# Substitutions in a nanobody against UPF0235 protein DVB33_08995

The starting design is a nanobody whose three CDR loops all meet its target, UPF0235 protein DVB33_08995 from a Verrucomicrobiota bacterium, or possibly one domain of it. Every structure and outcome here is a model's prediction, unverified by experiment.

Target: MHDRKNHPSNDSSNGVTRPSLPPPAFITTQADGVTLAIKLQPRASKNEIGESLGCQLRVKVTAAPVDSAANEALLHLLAETLDHPRSKMELIRGHTARQKIVKIYGITAAAIAQRLVGE

Starting nanobody: QVQLVESGGGLVQAEGSLRLSCLVSGDNFSIYIPGWYRQAPGKQREFVARINLLGQKNYADSVRGRFTISKDNSKKTLYLQMGSLQPEDTAVYYCRLQGPGDYWGQGTQVTVSS

Predicted structure:
């Protein structure tokens, strides 16, 4: 069932509500910011944000998979994409793994979703 | 600075097809959400299609099923394949990049004759 308002939902005079969509599953709200669950795809042709994959955001990087260059490429790409300072981003888990957790201070889940989805 | 140049517009008969292209100059194409908008004479500019950074495509109801948006990040190019064109699709079509900045192309005229 999609959204159940007052009769078989999805329809009526309330159709222009400002729905609060849940944030993407890869974003977790924290008191002082958010964390992002990342699945890194190394050795890509360019650095770019990919699609969500379950509860993770796929991010492609050109760097080799096992070194700090891939981690820095990831953080730089996120800073540029979100227009948010690199200095407020921290890799908190997965320094040598493809599955990573990035902490971003001073930003809301809604702001990140807006930048990625454009709505 | 980011610049967008549309091409592929022209005159086409109803039920025909056209493919629009938008070439983006600048290094940042892949961090923006690209889309197409259109404006008929005397009307407000309206949304046509977009691809967000998660890869999801959205279309205005008036074009769903007839138009297909796509992009090629390596060529920094956004495309709009328009099929089953009708006279009401006549408009100037603009490409747009949304992100840290908000950029628009100059537009390309599409005219659909009956």
């Amino acid at each position: 069932m999609h959204d159940r308002k007052n009769h078989p939902s999805n329809d009526s005079s309330n159709g222009v509500t400002r729905p609060s969509l849940p944030p993407p599953a890869f974003i977790t709200t924290q008191a002082d910011g958010v964390t992002l669950a990342i699945k890194l795809q190394p050795r890509a042709s360019k650095n770019e944000i990919g699609e969500s994959l379950g509860c993770q955001l796929r991010v492609k990087v050109t760097a080799a998979p096992v070194d700090s260059a891939a981690n820095e490429a990831l953080l730089h790409l996120l800073a540029e994409t979100l227009d948010h300072p690199r200095s407020k981003m921290e890799l908190i888990r997965g320094h040598t793994a493809r599955q990573k957790i990035v902490k971003i201070y001073g930003i809301t889940a809604a702001a990140i979703a807006q930048r990625l989805v454009g709505e | 600075q980011v610049q967008l140049v549309e091409s592929g517009g022209g005159l086409v008969q109803a039920e025909g097809s056209l493919r629009l292209s938008c070439l983006v100059s600048g290094d940042n194409f892949s961090i923006y959400i690209p889309g197409w908008y259109r404006q008929a004479p005397g009307k407000q500019r309206e949304f046509v299609a977009r691809i967000n950074l998660l890869g999801q495509k959205n279309y205005a109801d008036s074009v769903r099923g007839r138009f297909t948006i796509s992009k090629d990040n390596s060529k920094k190019t956004l495309y709009l394949q328009m099929g089953s064109l009708q006279p009401e699709d006549t408009a100037v079509y603009y490409c747009r990049l949304q992100g840290p900045g908000d950029y628009w192309g100059q537009g390309t005229q599409v005219t659909v004759s009956s």

Numbering runs sequentially along each chain, not by an antibody scheme. In CDR1, Ile31 lies against target Glu80 and Thr81, and Ile33 against target Leu116 and Val117, two helical patches. In CDR2, Asn52 rests on target Val117, Leu53 on target Leu116, and Leu54 on target Phe26 and Leu116. CDR3's Pro100 touches target Asp83, and framework Asn73 hydrogen-bonds to target Glu48.

Each candidate carries substitutions in the nanobody and is compared with its parent, the best design so far.

## 1. Asn52Leu

Problem: Is Asn52Leu likely to harm binding?

Solution: Yes, likely severely. Asn52 sits against target Val117, so a hydrophobic replacement looks reasonable, yet the model finds no reliable placement for the candidate. This site may need a compact, polar side chain.

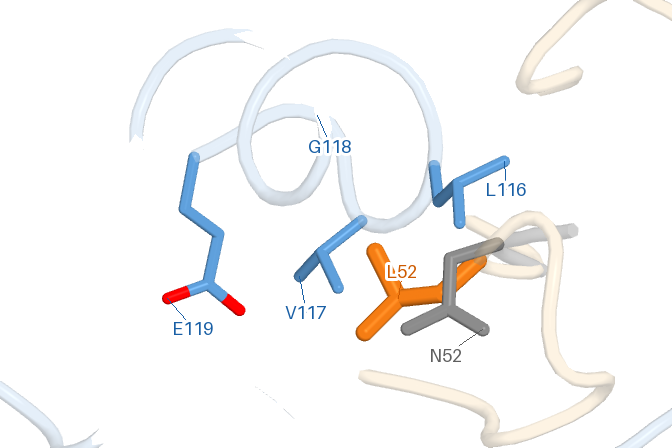
Asn52Leu laid onto the parent's pose near target Leu116 to Glu119, with the old side chain gray, the new one orange and target residues blue. The close-ups each come from a single predicted structure, whose polar contacts are dashed; only those that persist from model to model count as bonds in the text.

## 2. Gly99Ala

Problem: Judge Gly99Ala: does predicted binding drop?

Solution: Yes, steeply. Gly99 in CDR3 only grazes target Arg115, but adding a methyl group leaves the pose uncertain. The contacts do not explain this, though the loop may rely on glycine's backbone freedom.

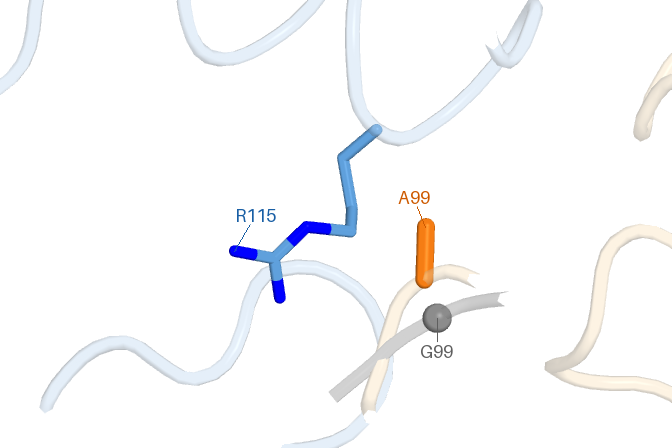
Gly99Ala laid onto the parent's pose beside target Arg115.

## 3. Ile33Phe + Leu54Lys

Problem: Where does Ile33Phe + Leu54Lys land relative to the parent?

Solution: Far below it in predicted binding. Both original residues cover target Leu116, and the candidate has no dependable pose. A bulky ring could crowd this hydrophobic patch and a charge could be poorly accommodated, but the effects cannot be separated.

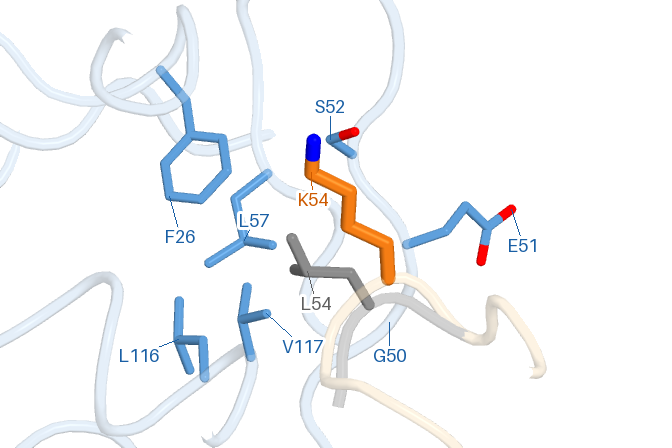
Leu54Lys laid onto the parent's pose near target Phe26, Leu116 and Val117.

## 4. Ile31Met + Leu54Glu

Problem: Is Ile31Met + Leu54Glu likely to hurt binding?

Solution: Yes, likely badly. Flexible methionine replaces the isoleucine on target Glu80 and Thr81, an acid replaces the leucine on target Phe26 and Leu116, and no convincing complex emerges. Charge at 54 is again a suspect, though again not tested alone.

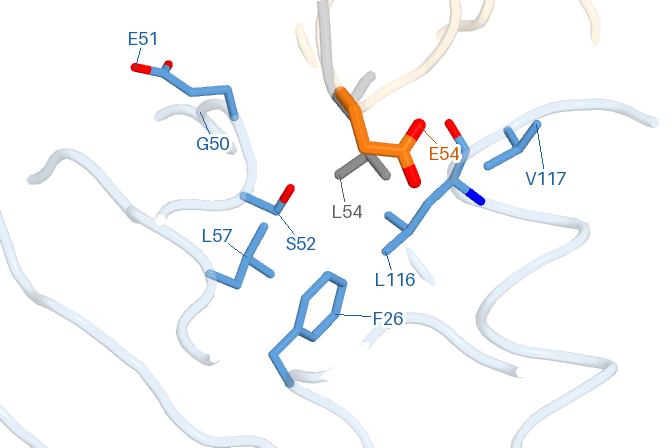
Leu54Glu laid onto the parent's pose near target Phe26, Glu51 and Leu116.

## 5. Leu53Lys

Problem: Judge Leu53Lys: does modelled binding fall?

Solution: Yes, sharply. Leu53 meets target Leu116 through both side-chain packing and a backbone-to-backbone hydrogen bond. With lysine, the model cannot place the nanobody confidently, perhaps because a charge is costly against this nonpolar surface.

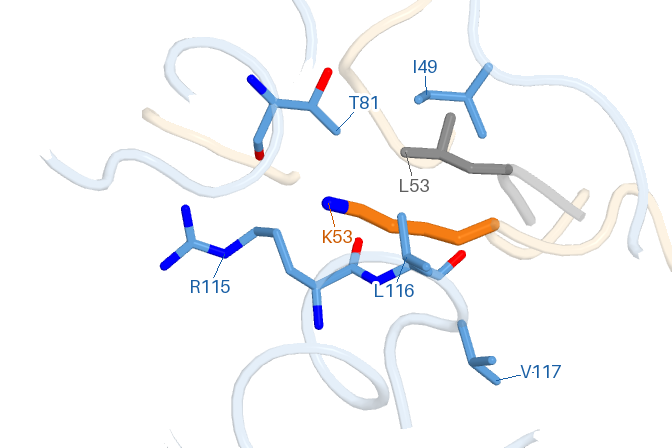
Leu53Lys laid onto the parent's pose near target Ile49, Thr81 and Leu116.

## 6. Pro100Lys

Problem: How does Pro100Lys compare with the parent?

Solution: It lands above it in predicted binding. Lysine keeps proline's contact with target Asp83 and adds a salt bridge to target Glu80 as the pose shifts. A positive charge plausibly suits this acidic patch. This candidate becomes the parent.

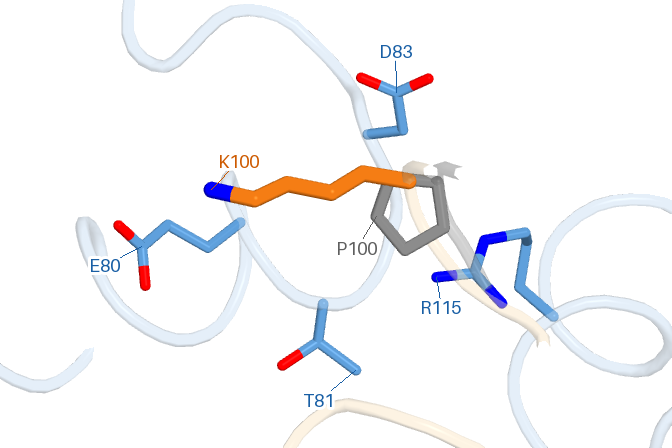
Pro100Lys with target Glu80, Thr81, Asp83 and Arg115.

## 7. Gly99Leu + Lys100Arg

Problem: Is Gly99Leu + Lys100Arg likely to be harmful to binding?

Solution: Yes, likely harmful. Leu99 gains a backbone hydrogen bond to target Arg115 and touches target Gly118, while Leu54 picks up target Val117. Arg100 moves the salt bridge from target Glu80 to Asp83, hydrogen-bonding to Glu80's backbone instead. The added contacts do not explain the decline; losing glycine or rerouting the charge might.

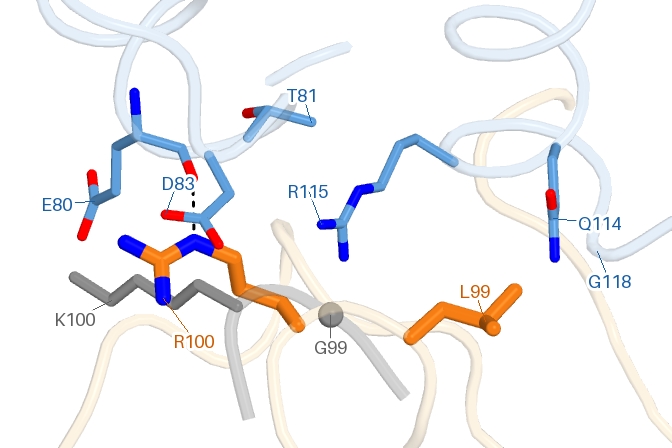
Gly99Leu + Lys100Arg with target Glu80, Asp83, Arg115 and Gly118.

## 8. Leu53Gln

Problem: Judge Leu53Gln: does expected binding weaken?

Solution: Yes, greatly. Glutamine keeps the backbone bond and packing with target Leu116 and even reaches target Thr81. Since those contacts survive, polarity is the likelier cause, as with lysine here.

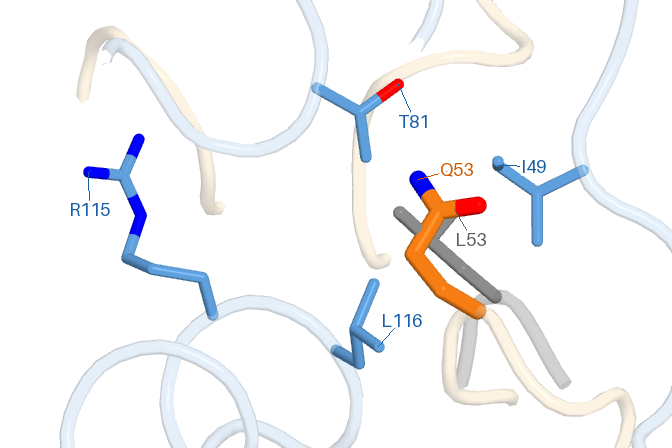
Leu53Gln near target Thr81 and Leu116, with the parent laid onto the new pose.

## 9. Leu53Val

Problem: Where does Leu53Val stand against the parent?

Solution: On par in predicted binding. In a shifted pose, valine holds both interactions with target Leu116 and also touches target Ile49 and Thr81. Position 53 seems to need hydrophobic character more than leucine's exact shape. The parent keeps Leu53.

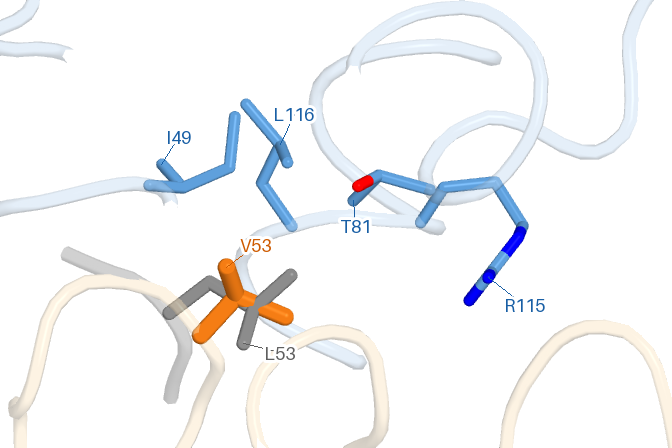
Leu53Val with target Ile49, Thr81 and Leu116.

## 10. Lys57Ile + Lys100Pro

Problem: Is Lys57Ile + Lys100Pro likely to impair binding?

Solution: No, likely neutral. CDR2 position 57 makes no lasting target contact with either residue. Proline still touches target Asp83 but gives up the salt bridge to target Glu80, and Asn73 loses a backbone hydrogen bond to target Lys46. The contacts leave the tie unexplained: Ile57 may compensate indirectly, or lysine's advantage at 100 may be modest. The parent stays.

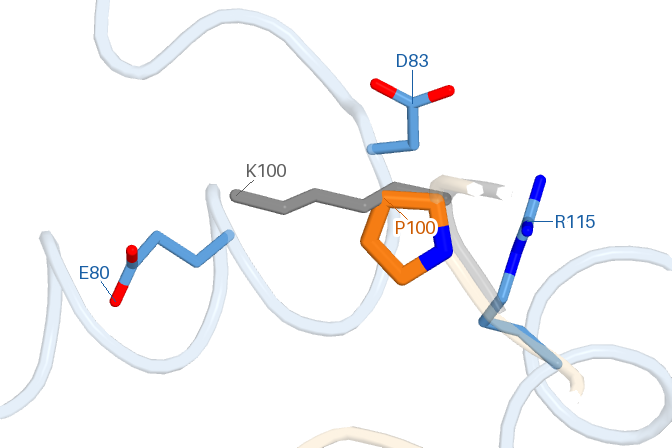
Lys100Pro with target Glu80, Asp83 and Arg115.

## 11. Arg50Tyr

Problem: Judge Arg50Tyr: does computed binding drop?

Solution: No, it holds steady. Arg50 in CDR2 only brushes target Val117 and Glu119, and tyrosine is similarly loose there and at target Gly118. The pose moves and Leu54 slips off target Leu116. Neither residue at 50 appears to contribute much, and the parent is retained.

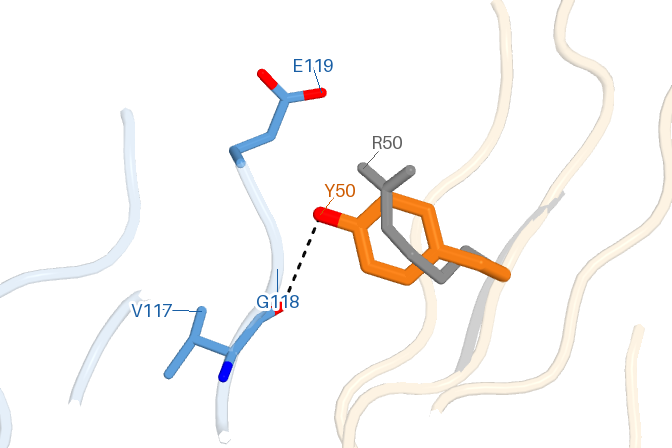
Arg50Tyr near target Val117, Gly118 and Glu119, with the parent laid onto the new pose.

## 12. Asn52Leu

Problem: Where does Asn52Leu land now that the parent carries Lys100?

Solution: Far below it in predicted binding. Leucine touches target Val117 as asparagine does, but the pose shifts. Leu54 gains packing on Val117 and a backbone bond to target Leu116, while Ile33 loses Val117. The larger residue may push the loops out of their preferred fit.

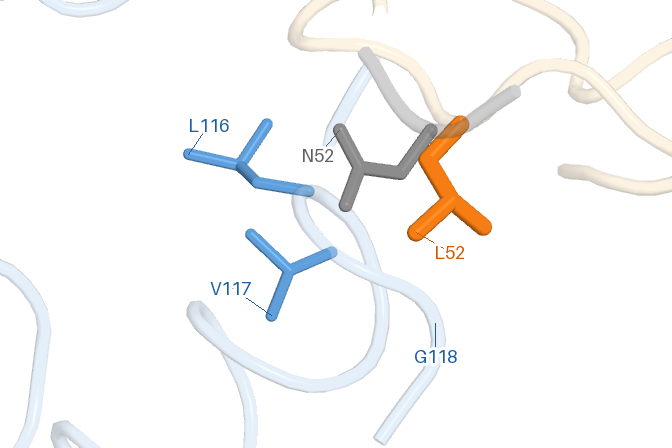
Asn52Leu with target Leu116, Val117 and Gly118.

## 13. Leu54Val

Problem: Is Leu54Val likely to damage binding?

Solution: No, it likely makes little difference. The shorter side chain keeps target Phe26 but loses target Leu116, while Asn52 gains a hydrogen bond to target Val117's backbone, perhaps offsetting the loss. A smaller hydrophobic residue is tolerated, but Leu54 stays.

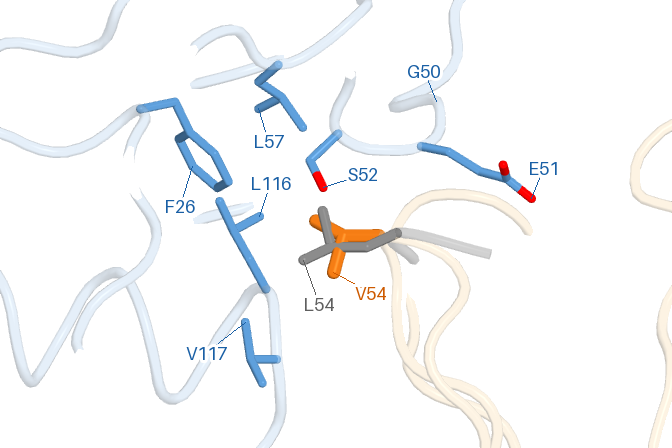
Leu54Val with target Phe26, Leu116 and Val117.

## 14. Arg50Lys + Gln98Trp

Problem: Judge Arg50Lys + Gln98Trp: does predicted binding decline?

Solution: No, it climbs. As the pose adjusts, Lys50 replaces a glancing contact with a hydrogen bond to target Val117's backbone. In CDR3, where Gln98 hardly reaches target Glu119, tryptophan lies across target Gln114, Arg115 and Gly118. An amine suits the exposed carbonyls at a helix end, and a broad ring can cover its flank, so either or both may help. Both are carried forward.

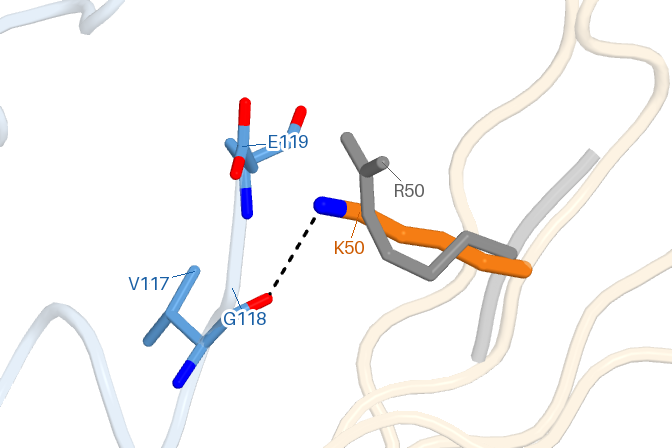
Arg50Lys with target Val117, Gly118 and Glu119.

## 15. Gly55Lys

Problem: Where does Gly55Lys fall relative to the parent?

Solution: Above it in predicted binding. Gly55 in CDR2 has no stable target contact. With a shift in pose, lysine reaches a target strand, forming a salt bridge with Glu48, hydrogen-bonding to Ile49's backbone and lying against Glu51. Its length and charge appear well matched to this acidic edge. This is the new parent.

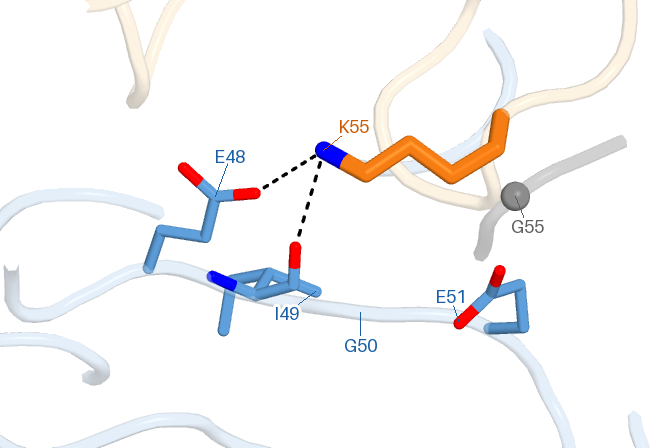
Gly55Lys with target Glu48, Ile49, Gly50 and Glu51.

## 16. Asn52Met

Problem: Is Asn52Met likely to harm binding?

Solution: Yes, likely by a wide margin. Methionine spreads beyond target Val117 to Arg115 and Gly118, and the pose changes. Ile33 trades target Val117 for Arg115, Leu53 adds target Thr81 and Arg115, and Lys50 loses its hydrogen bonds to the backbone of target Val117 and Gly118. As with leucine, extra hydrophobic bulk seems to displace the neighbours.

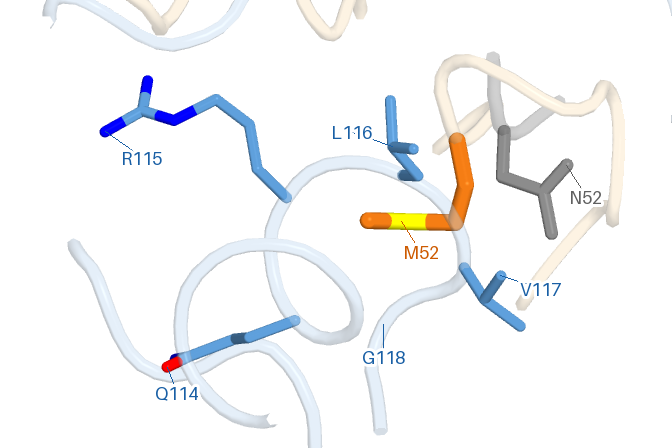
Asn52Met with target Gln114 to Gly118.

## 17. Lys55Arg

Problem: Judge Lys55Arg: does modelled binding slip?

Solution: No, it stays about level. Arginine repeats lysine's interactions with target Glu48, Ile49 and Glu51, although the pose shifts and Gly99 loses a backbone hydrogen bond to target Arg115. Either long, positive side chain seems to serve. The parent keeps Lys55.

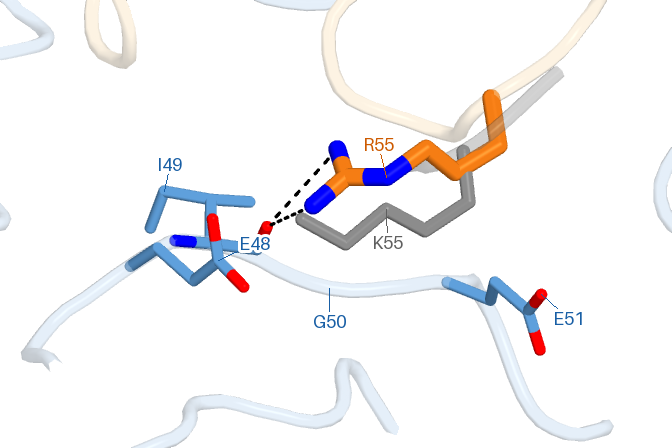
Lys55Arg with target Glu48, Ile49, Gly50 and Glu51.

## What this target wants

The best design is candidate 15, carrying Arg50Lys + Gly55Lys + Gln98Trp + Pro100Lys. Its interface is modelled confidently, and its predicted binding is far better than the start's.

Final nanobody: QVQLVESGGGLVQAEGSLRLSCLVSGDNFSIYIPGWYRQAPGKQREFVAKINLLKQKNYADSVRGRFTISKDNSKKTLYLQMGSLQPEDTAVYYCRLWGKGDYWGQGTQVTVSS

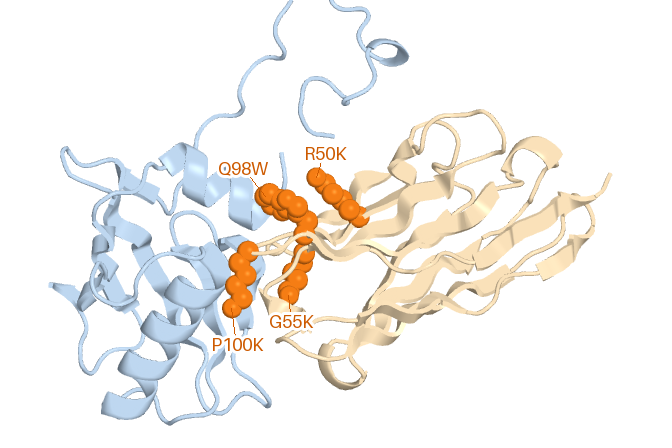
The final complex, with the target pale blue, the nanobody pale orange and side chains that differ from the start as orange spheres.

The predictions favor a snug, largely hydrophobic centre on target Leu116, Val117 and Phe26, supplied by nanobody Ile33, Asn52, Leu53 and Leu54. Leucine or valine serves at 53 and 54, while 52 does best with its compact asparagine.

Around that centre, they favor positive charges that reach acidic target residues: lysine or arginine at 55 for Glu48 and, less certainly, lysine at 100 for Glu80. Lys50 and Trp98 are favored as a pair, binding the backbone and flank at the end of the target's last helix. Nanobody Ile31 and Asn73 keep their supporting contacts, while Asp27 sits near the like charge of target Glu80, a possible repulsion left untested.

The predictions argue against larger hydrophobic residues at 52, polar or charged residues at 53, and replacing Gly99. Charge at 54 is also suspect, though seen only alongside other substitutions. Extra contacts alone are a poor guide, especially when they displace the existing fit around target Val117.